The starting design is a 66-residue minibinder with three helices. It lies against a largely helical face of its target, a CD-NTase-associated protein 12/Pycsar effector TIR domain-containing protein from an unclassified member of candidate division Zixibacteria.

Target sequence: MAKVFIIHSKGHFDKAMKLAAELEAQGHTVYVPLRDTDQTGTIDQICESNKKAMMGCDEVRVIWDGTSHGVIFDVGMAFALGKKIKTEYVNEKSIKDLIKGLGSN

Starting binder sequence: SLLSEEDRELLMEIMRKLPSISSAEEIARTFGEAYLILQESGAEDSPFAEEMRKKARELLRRFGFV

Predicted starting complex, target first:
Amino acid sequence: MAKVFIIHSKGHFDKAMKLAAELEAQGHTVYVPLRDTDQTGTIDQICESNKKAMMGCDEVRVIWDGTSHGVIFDVGMAFALGKKIKTEYVNEKSIKDLIKGLGSN
Amino acid sequence: SLLSEEDRELLMEIMRKLPSISSAEEIARTFGEAYLILQESGAEDSPFAEEMRKKARELLRRFGFV
């Protein structure tokens, strides 16, 4: 049994909820930001709530789509916090493809 | 699973940007890019990854983020 934080973009909320259901069926406790953080606050308040939730988790799951800067931010936070991170790729896009596009211009 | 020369050069380029960064948000995104590169290369548990994690924690603590 673990406390799992799911990093996802708004556009992949459905995939985040599907993963959460699978993990909860295995007996894990799951935090899904779009479901579990109060969305009526400021951006800073939402970010702080997500940070506190991530600090309290045992591991982090990432739904990576190759493009979301919000996902990249959350991954950097999880990395700095020393969390175990496991990434689920929703397509064939890589971070290197994103960086090459930005760097080659 | 070891870092290629290309991946190592890319990570060093990312690290060179750190002194010019002035916000916790940009620091976190920079290390998010670095982590994803490390993970795709199979090097997320390497000594290089641990050095980068320590740097990320130090910088984000300096900015009051952690």

The binder's second helix supplies most of the contacts, running from the target's Phe73 across Val75, Phe79 and Trp64 to Ile95 and Ile99. Its first helix meets the target's Lys96 and Ile99, its third covers Phe79 and Ala80, and its tail rests beside Met77. All structures and binding outcomes here are computer predictions, not measurements. Each new design is compared with the working design, the best so far.

What happens when the binder takes L10M in its first helix and E25A in its second? The pair is predicted to be tolerated. Leu10 touches the target's Ile99, while Met10 also reaches Lys96 and Lys100, and Ala25 meets the target's Phe73 as Glu25 does. The wider reach brings no net gain, so neither mutation is kept.

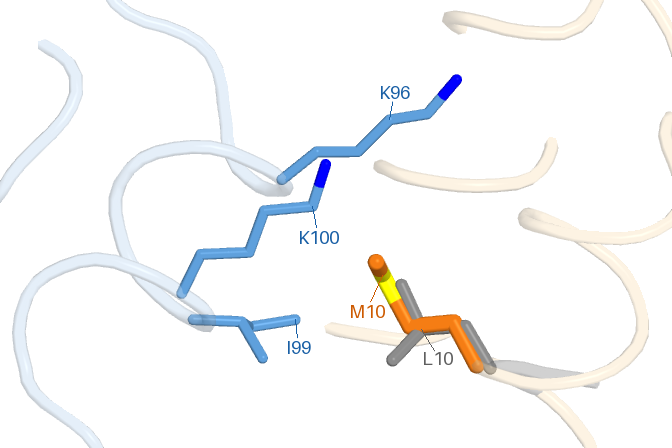
L10M with the target's Lys96, Ile99 and Lys100; in close-ups, the old side chain is gray, the new one orange and target residues blue. Here and below, any dashes link polar atoms that lie close in one sampled model; only those that persist from model to model count as bonds in the text.

Is there room for an aromatic ring in the second helix, with L36F? Predicted affinity is about unchanged. Leu36 sits against the target's Trp64 and Ile95, and phenylalanine keeps both while adding Val75. This greasy patch seems to accept a larger hydrophobic group without rewarding it, and leucine stays.

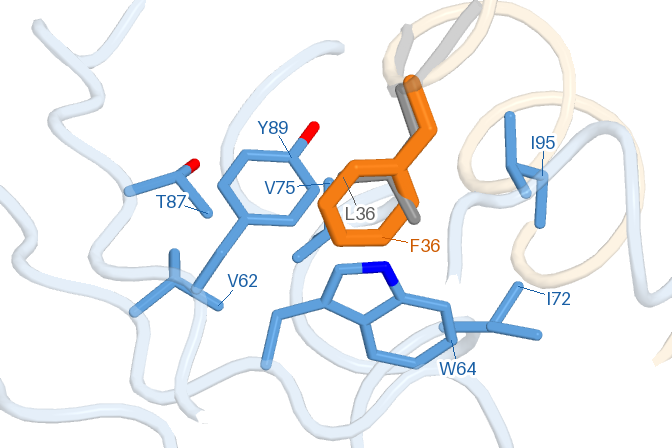
L36F with nearby target residues, including Trp64, Val75 and Ile95.

How does the binder fare with Y35H in the second helix and R53K in the third? Together they are expected to reduce affinity. His35 retains the contacts of Tyr35 with the target's Val75, Phe79 and Ile85, and Lys53 still meets Phe79. A smaller, more polar ring may cover this hydrophobic surface less well, but the two effects cannot be separated. Both mutations are dropped.

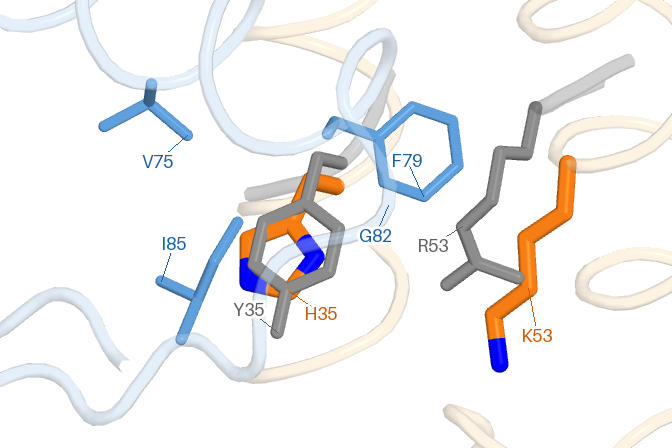
Y35H and R53K with the target's Val75, Phe79, Gly82 and Ile85.

What about E13K in the first helix with I37L in the second? This design is expected to enhance affinity. Glu13 has no lasting contact, whereas Lys13 grazes the target's Ile99 and Lys100. Leu37 keeps the contact of Ile37 with the target's Ile99 and adds Lys96. The binder's Ile14 also settles against the target's Ile99 and its Glu40 hydrogen-bonds to Ser94, though its Glu33 leaves Ile99. A closer fit along this target helix may explain the gain, but neither mutation can claim it alone. Both enter the working design.

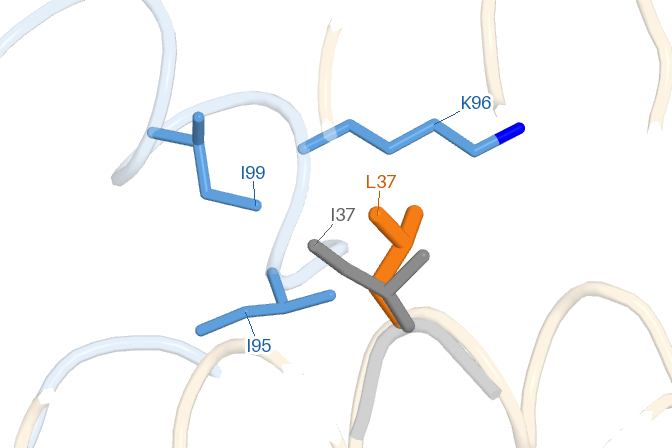
I37L with the target's Ile95, Lys96 and Ile99.

Can the second helix carry a charge in its middle, with L36E? The mutation is predicted to be severely damaging. Leu36 now nestles against the target's Trp64, Val75 and Ile95, but with glutamate the complex cannot be modelled with confidence. The likely cost is stripping water from a carboxylate among nonpolar neighbours. Leucine is retained.

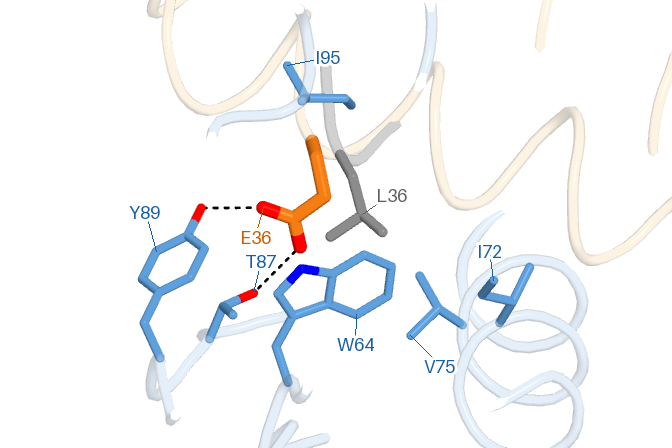
L36E with nearby target residues, including Trp64, Val75 and Ile95.

Does the shorter acid, L36D, behave differently? It too is expected to reduce affinity sharply, and is discarded. Again no reliable binding arrangement emerges to replace leucine's hydrophobic contacts. With phenylalanine tolerated and both acids damaging, nonpolar character appears to matter more here than exact shape.

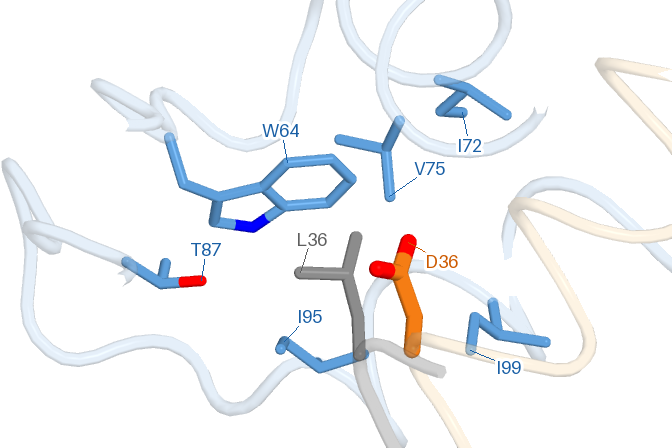
L36D with surrounding target residues, including Trp64, Val75 and Ile95.

What does R57L do in the third helix? It is predicted to be advantageous. Arg57, which initially hydrogen-bonds to the backbone of the target's Ala80, only brushes that residue in the working design. Leu57 packs against it, and the binder's Arg53 now contacts Ala80 and bonds to its backbone. Leucine plausibly suits alanine's methyl group while leaving the polar role to Arg53. Although the binder's Glu40 and Val66 lose contact with the target's Tyr89 and Leu81, respectively, R57L joins the working design.

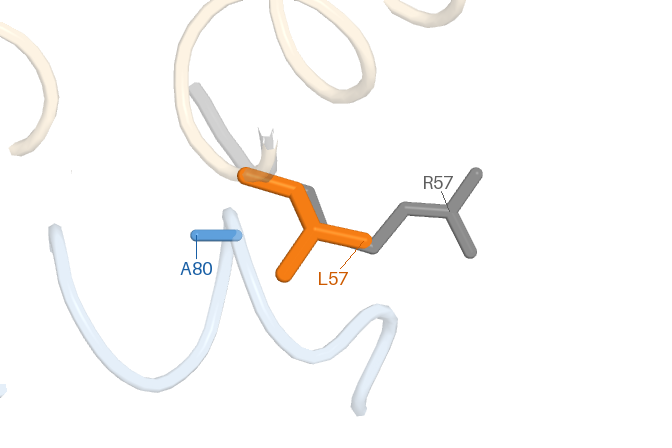
R57L with the target's Ala80.

What follows from pairing I14V in the first helix with L60Y in the third? A large drop in affinity is predicted. Val14 still touches the target's Ile99, and Tyr60 presses on Met77 and Ala80, where Leu60 only skims Ala80. However, the binder's Leu57 loses the target's Ala80, its Arg53 loses the backbone bond, and its Phe65 loses Cys47. The bulky ring may displace its neighbours, though valine could share the blame. Neither is kept.

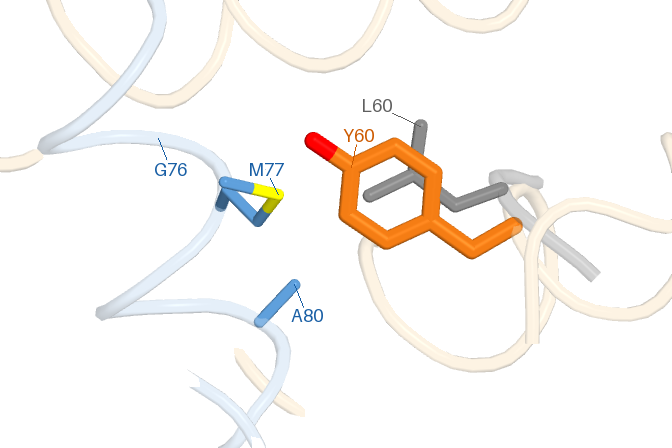
L60Y with the target's Gly76, Met77 and Ala80.

Can leucine stand in for the second helix's tyrosine, with Y35L? This is predicted to be strongly damaging. Leu35 touches the same target residues, Val75, Phe79 and Ile85, yet the binder's Gln39 trades its hydrogen bond to the target's Tyr89 for one to the Ile85 backbone, and its Arg53 loses the bond to Ala80. Hydrophobicity alone seems insufficient, and tyrosine's broad ring may help seat the neighbouring side chains. Tyr35 stays.

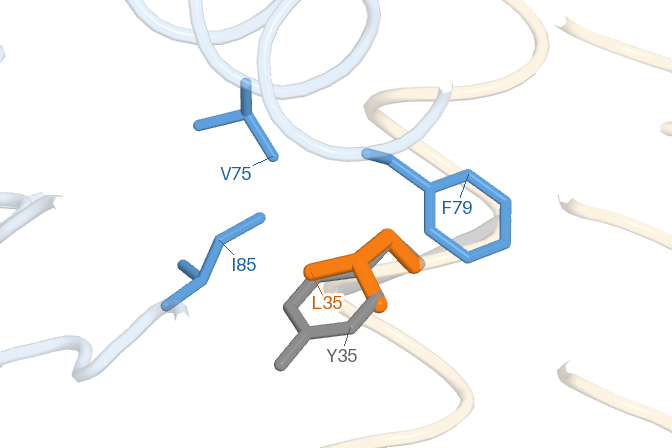
Y35L with the target's Val75, Phe79 and Ile85.

And if L60Y comes with M52V, also in the third helix? Affinity is expected to fall steeply, so both are left behind. Val52 meets the target's Phe79 as Met52 does, and Tyr60 again covers Met77 and Ala80, adding a hydrogen bond to the Met77 backbone. But the binder's Phe31, Leu57 and Phe65 lose the target's Phe79, Ala80 and Cys47, respectively. The recurring losses suggest crowding by Tyr60, although it is never tested alone.

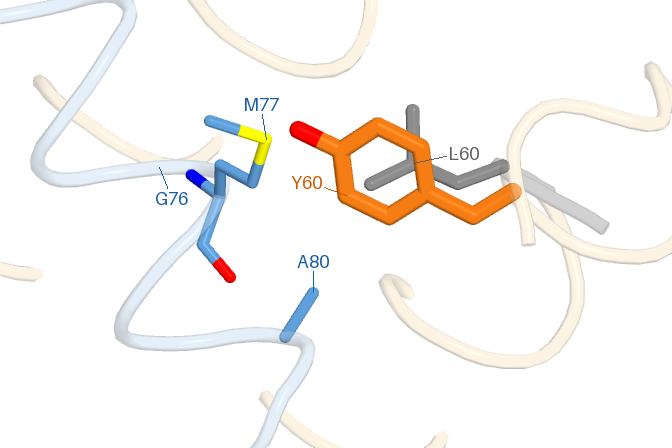
L60Y with the target's Gly76, Met77 and Ala80.

How do A28V and Q39D play out in the second helix? The combination is predicted to be damaging. Val28 extends alanine's contact with the target's Phe73 to Gly76 and Met77. Gln39 hydrogen-bonds to the target's Thr87 and Tyr89, while the shorter Asp39 holds only Tyr89. The binder's Arg53 and Leu57 also come away from the target's Ala80. Extra bulk, the lost bond or both could be responsible, and the pair is dropped.

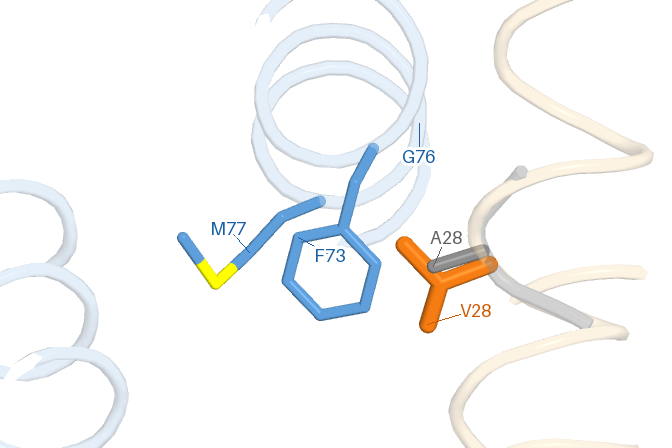
A28V with the target's Phe73, Gly76 and Met77.

What does reversing a second-helix charge with E25R achieve? It is predicted to be tolerated, without a gain. Arg25 keeps glutamate's contact with the target's Phe73 and forms a salt bridge with Asp44, while the binder's Arg29 loses Phe73. Salt bridges exposed to water often contribute little, which may apply here. Glu25 remains.

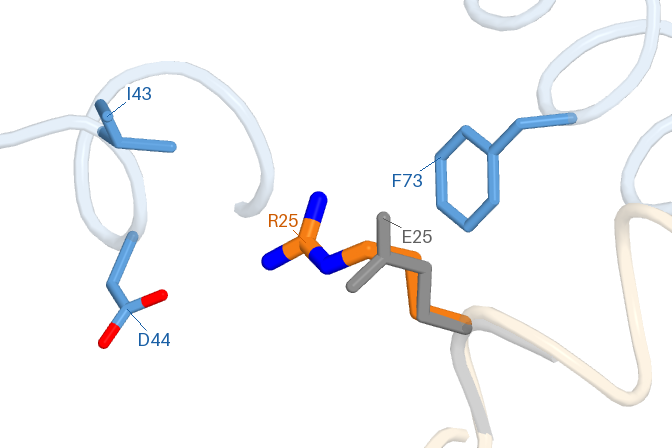
E25R with the target's Ile43, Asp44 and Phe73.

Does K17R in the first helix matter? Expected affinity stays about level. Lys17 has no stable target contact, and Arg17 only grazes the target's Leu102, while the binder's Lys13 loses a hydrogen bond it has been making to the target's Ile99 backbone. The position seems peripheral, and lysine stays.

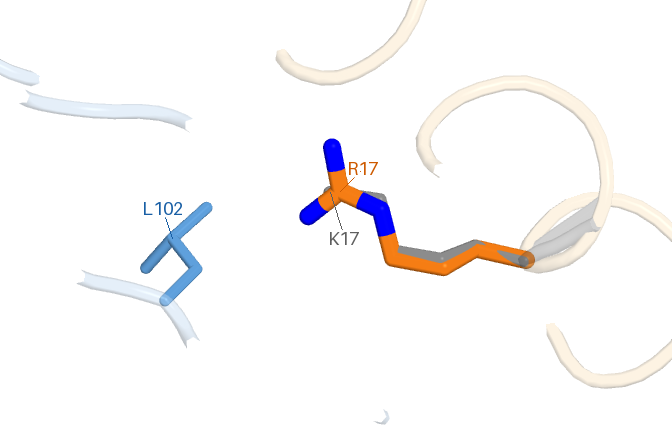
K17R with the target's Leu102.

What if Y35G removes a side chain from the second helix altogether? The mutation is expected to reduce affinity greatly and is rejected. Of tyrosine's three target partners, glycine keeps only a faint touch on Phe79. The binder's Leu38 gains contact with that ring, but its Gln39 and Arg53 lose their bonds to the target's Tyr89 and Ala80, as with Y35L. This again suggests a supporting role for tyrosine, and glycine may also loosen the helix.

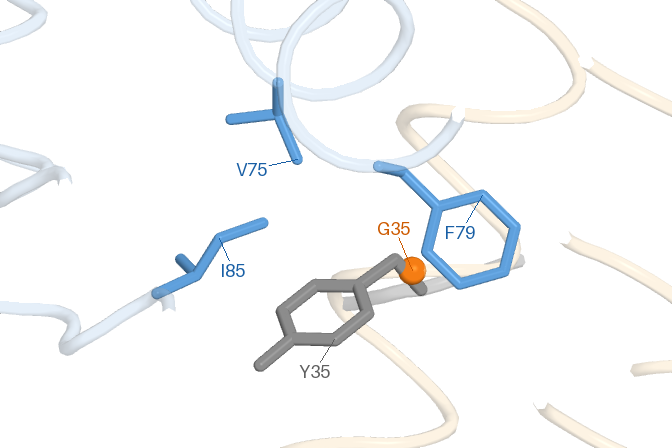
Y35G with the target's Val75, Phe79 and Ile85.

How is an acid received in the third helix, with F48E? It is predicted to be tolerated. Neither phenylalanine nor glutamate holds a contact with the target, which probably explains why a charge is harmless here but costly at binder position 36. The working design is unchanged.

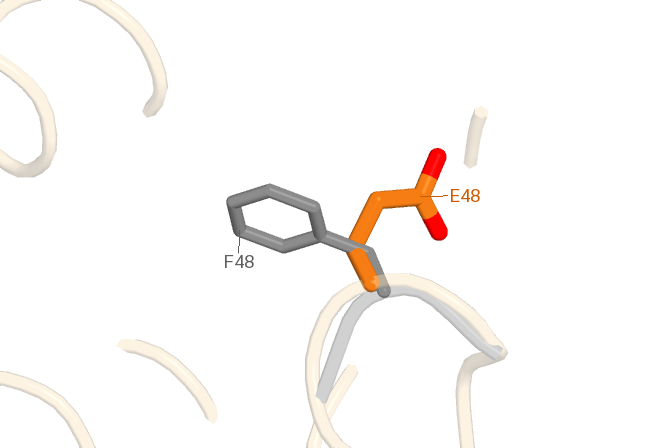
F48E, with no target residue near enough to be drawn.

Do K17R and F48E add up to anything together? The predicted result is again neutral. Arg17 skims the target's Leu102, Glu48 stays clear of the target, and the binder's Lys13 picks up the target's Gly103. These seem to be minor changes at the rim, and neither mutation is adopted.

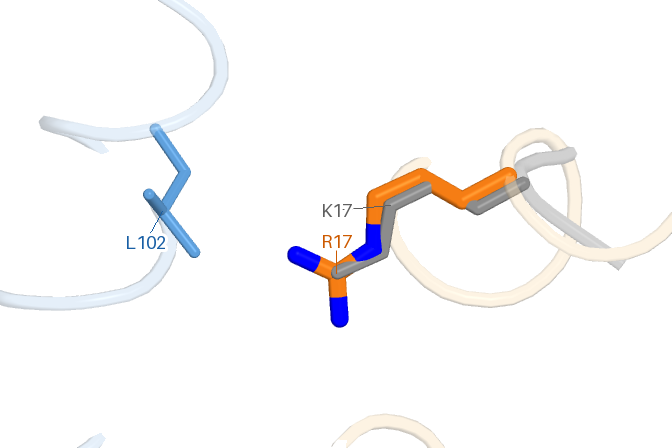
K17R with the target's Leu102.

What comes of R29I in the second helix? Little change in affinity is expected. Arg29 lies along the target's His69, Ile72 and Phe73, and isoleucine keeps the latter two, while the binder's Gln39 loses its bond to the target's Tyr89. Arginine may serve here mainly through its hydrocarbon stem, which isoleucine can mimic. Arg29 stays.

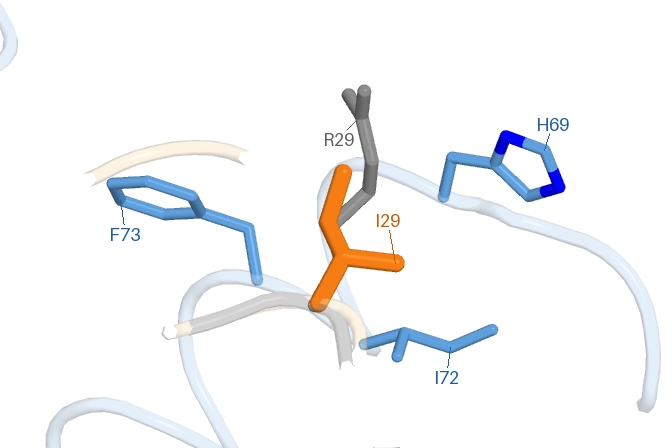
R29I with the target's His69, Ile72 and Phe73.

Where do K13A in the first helix and E40N in the second lead? They are expected to reduce affinity. Ala13 gives up lysine's hydrogen bond to the target's Ile99 backbone. Glu40 bonds to the target's Ser94 and Ile95 backbone, whereas Asn40 makes only glancing contacts nearby. Shorter side chains probably cannot bridge these gaps, though the share of each is unknown. Both are discarded.

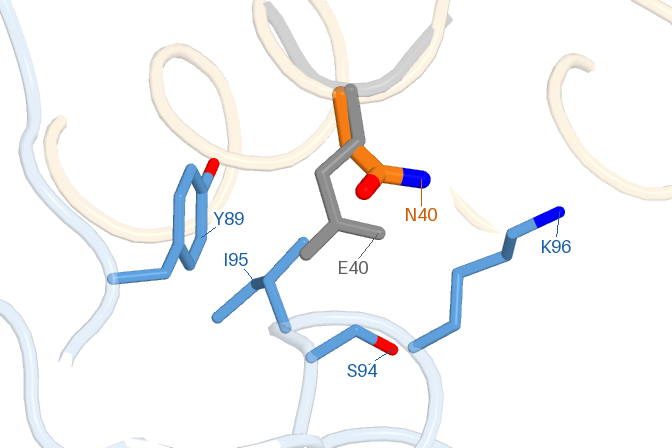
E40N with the target's Tyr89, Ser94, Ile95 and Lys96.

How does a nonpolar side chain do in the second helix with E33M? It is predicted to be tolerated but no better, and is not kept. Glu33 touches the target's Ile72, and methionine adds Ile95 and Leu102. The binder's Lys13 and Gln39 gain backbone bonds to the target, but Gln39 and Glu40 lose their bonds to the target's Tyr89 and Ser94. The gains and losses may cancel.

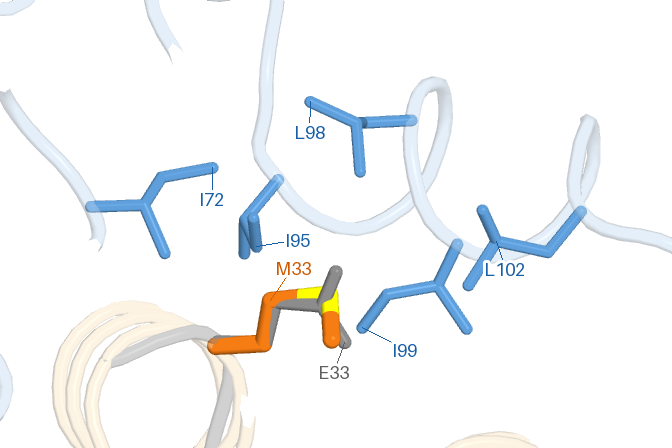
E33M with the target's Ile72, Ile95, Leu98, Ile99 and Leu102.

The best design overall carries E13K, I37L and R57L. It has a confidently modelled interface and is expected to bind more tightly than the starting design.

Final binder sequence: SLLSEEDRELLMKIMRKLPSISSAEEIARTFGEAYLLLQESGAEDSPFAEEMRKKALELLRRFGFV

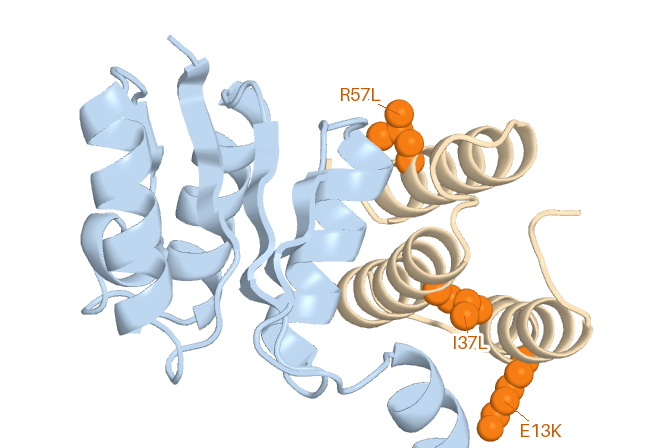
The final complex, with the target pale blue, the binder pale orange and side chains that differ from the start as orange spheres.

The predictions favor a hydrophobic centre on the binder's second helix: tyrosine at 35 against the target's Val75, Phe79 and Ile85, and leucine or phenylalanine at 36 against Trp64, Val75 and Ile95. They also favor leucine at binder position 57 on the target's Ala80, and Lys13 and Leu37 as a pair beside the target's Ile99. Long polar side chains at binder positions 39, 40 and 53 supply hydrogen bonds that appear worth preserving, though these positions were changed only in combination. Binder positions 17, 25, 29, 33 and 48 accept the substitutions tried, with no predicted gain. The clearest things to avoid are an acid at binder position 36 and leucine or glycine at 35, with tyrosine at 60 a likely further hazard.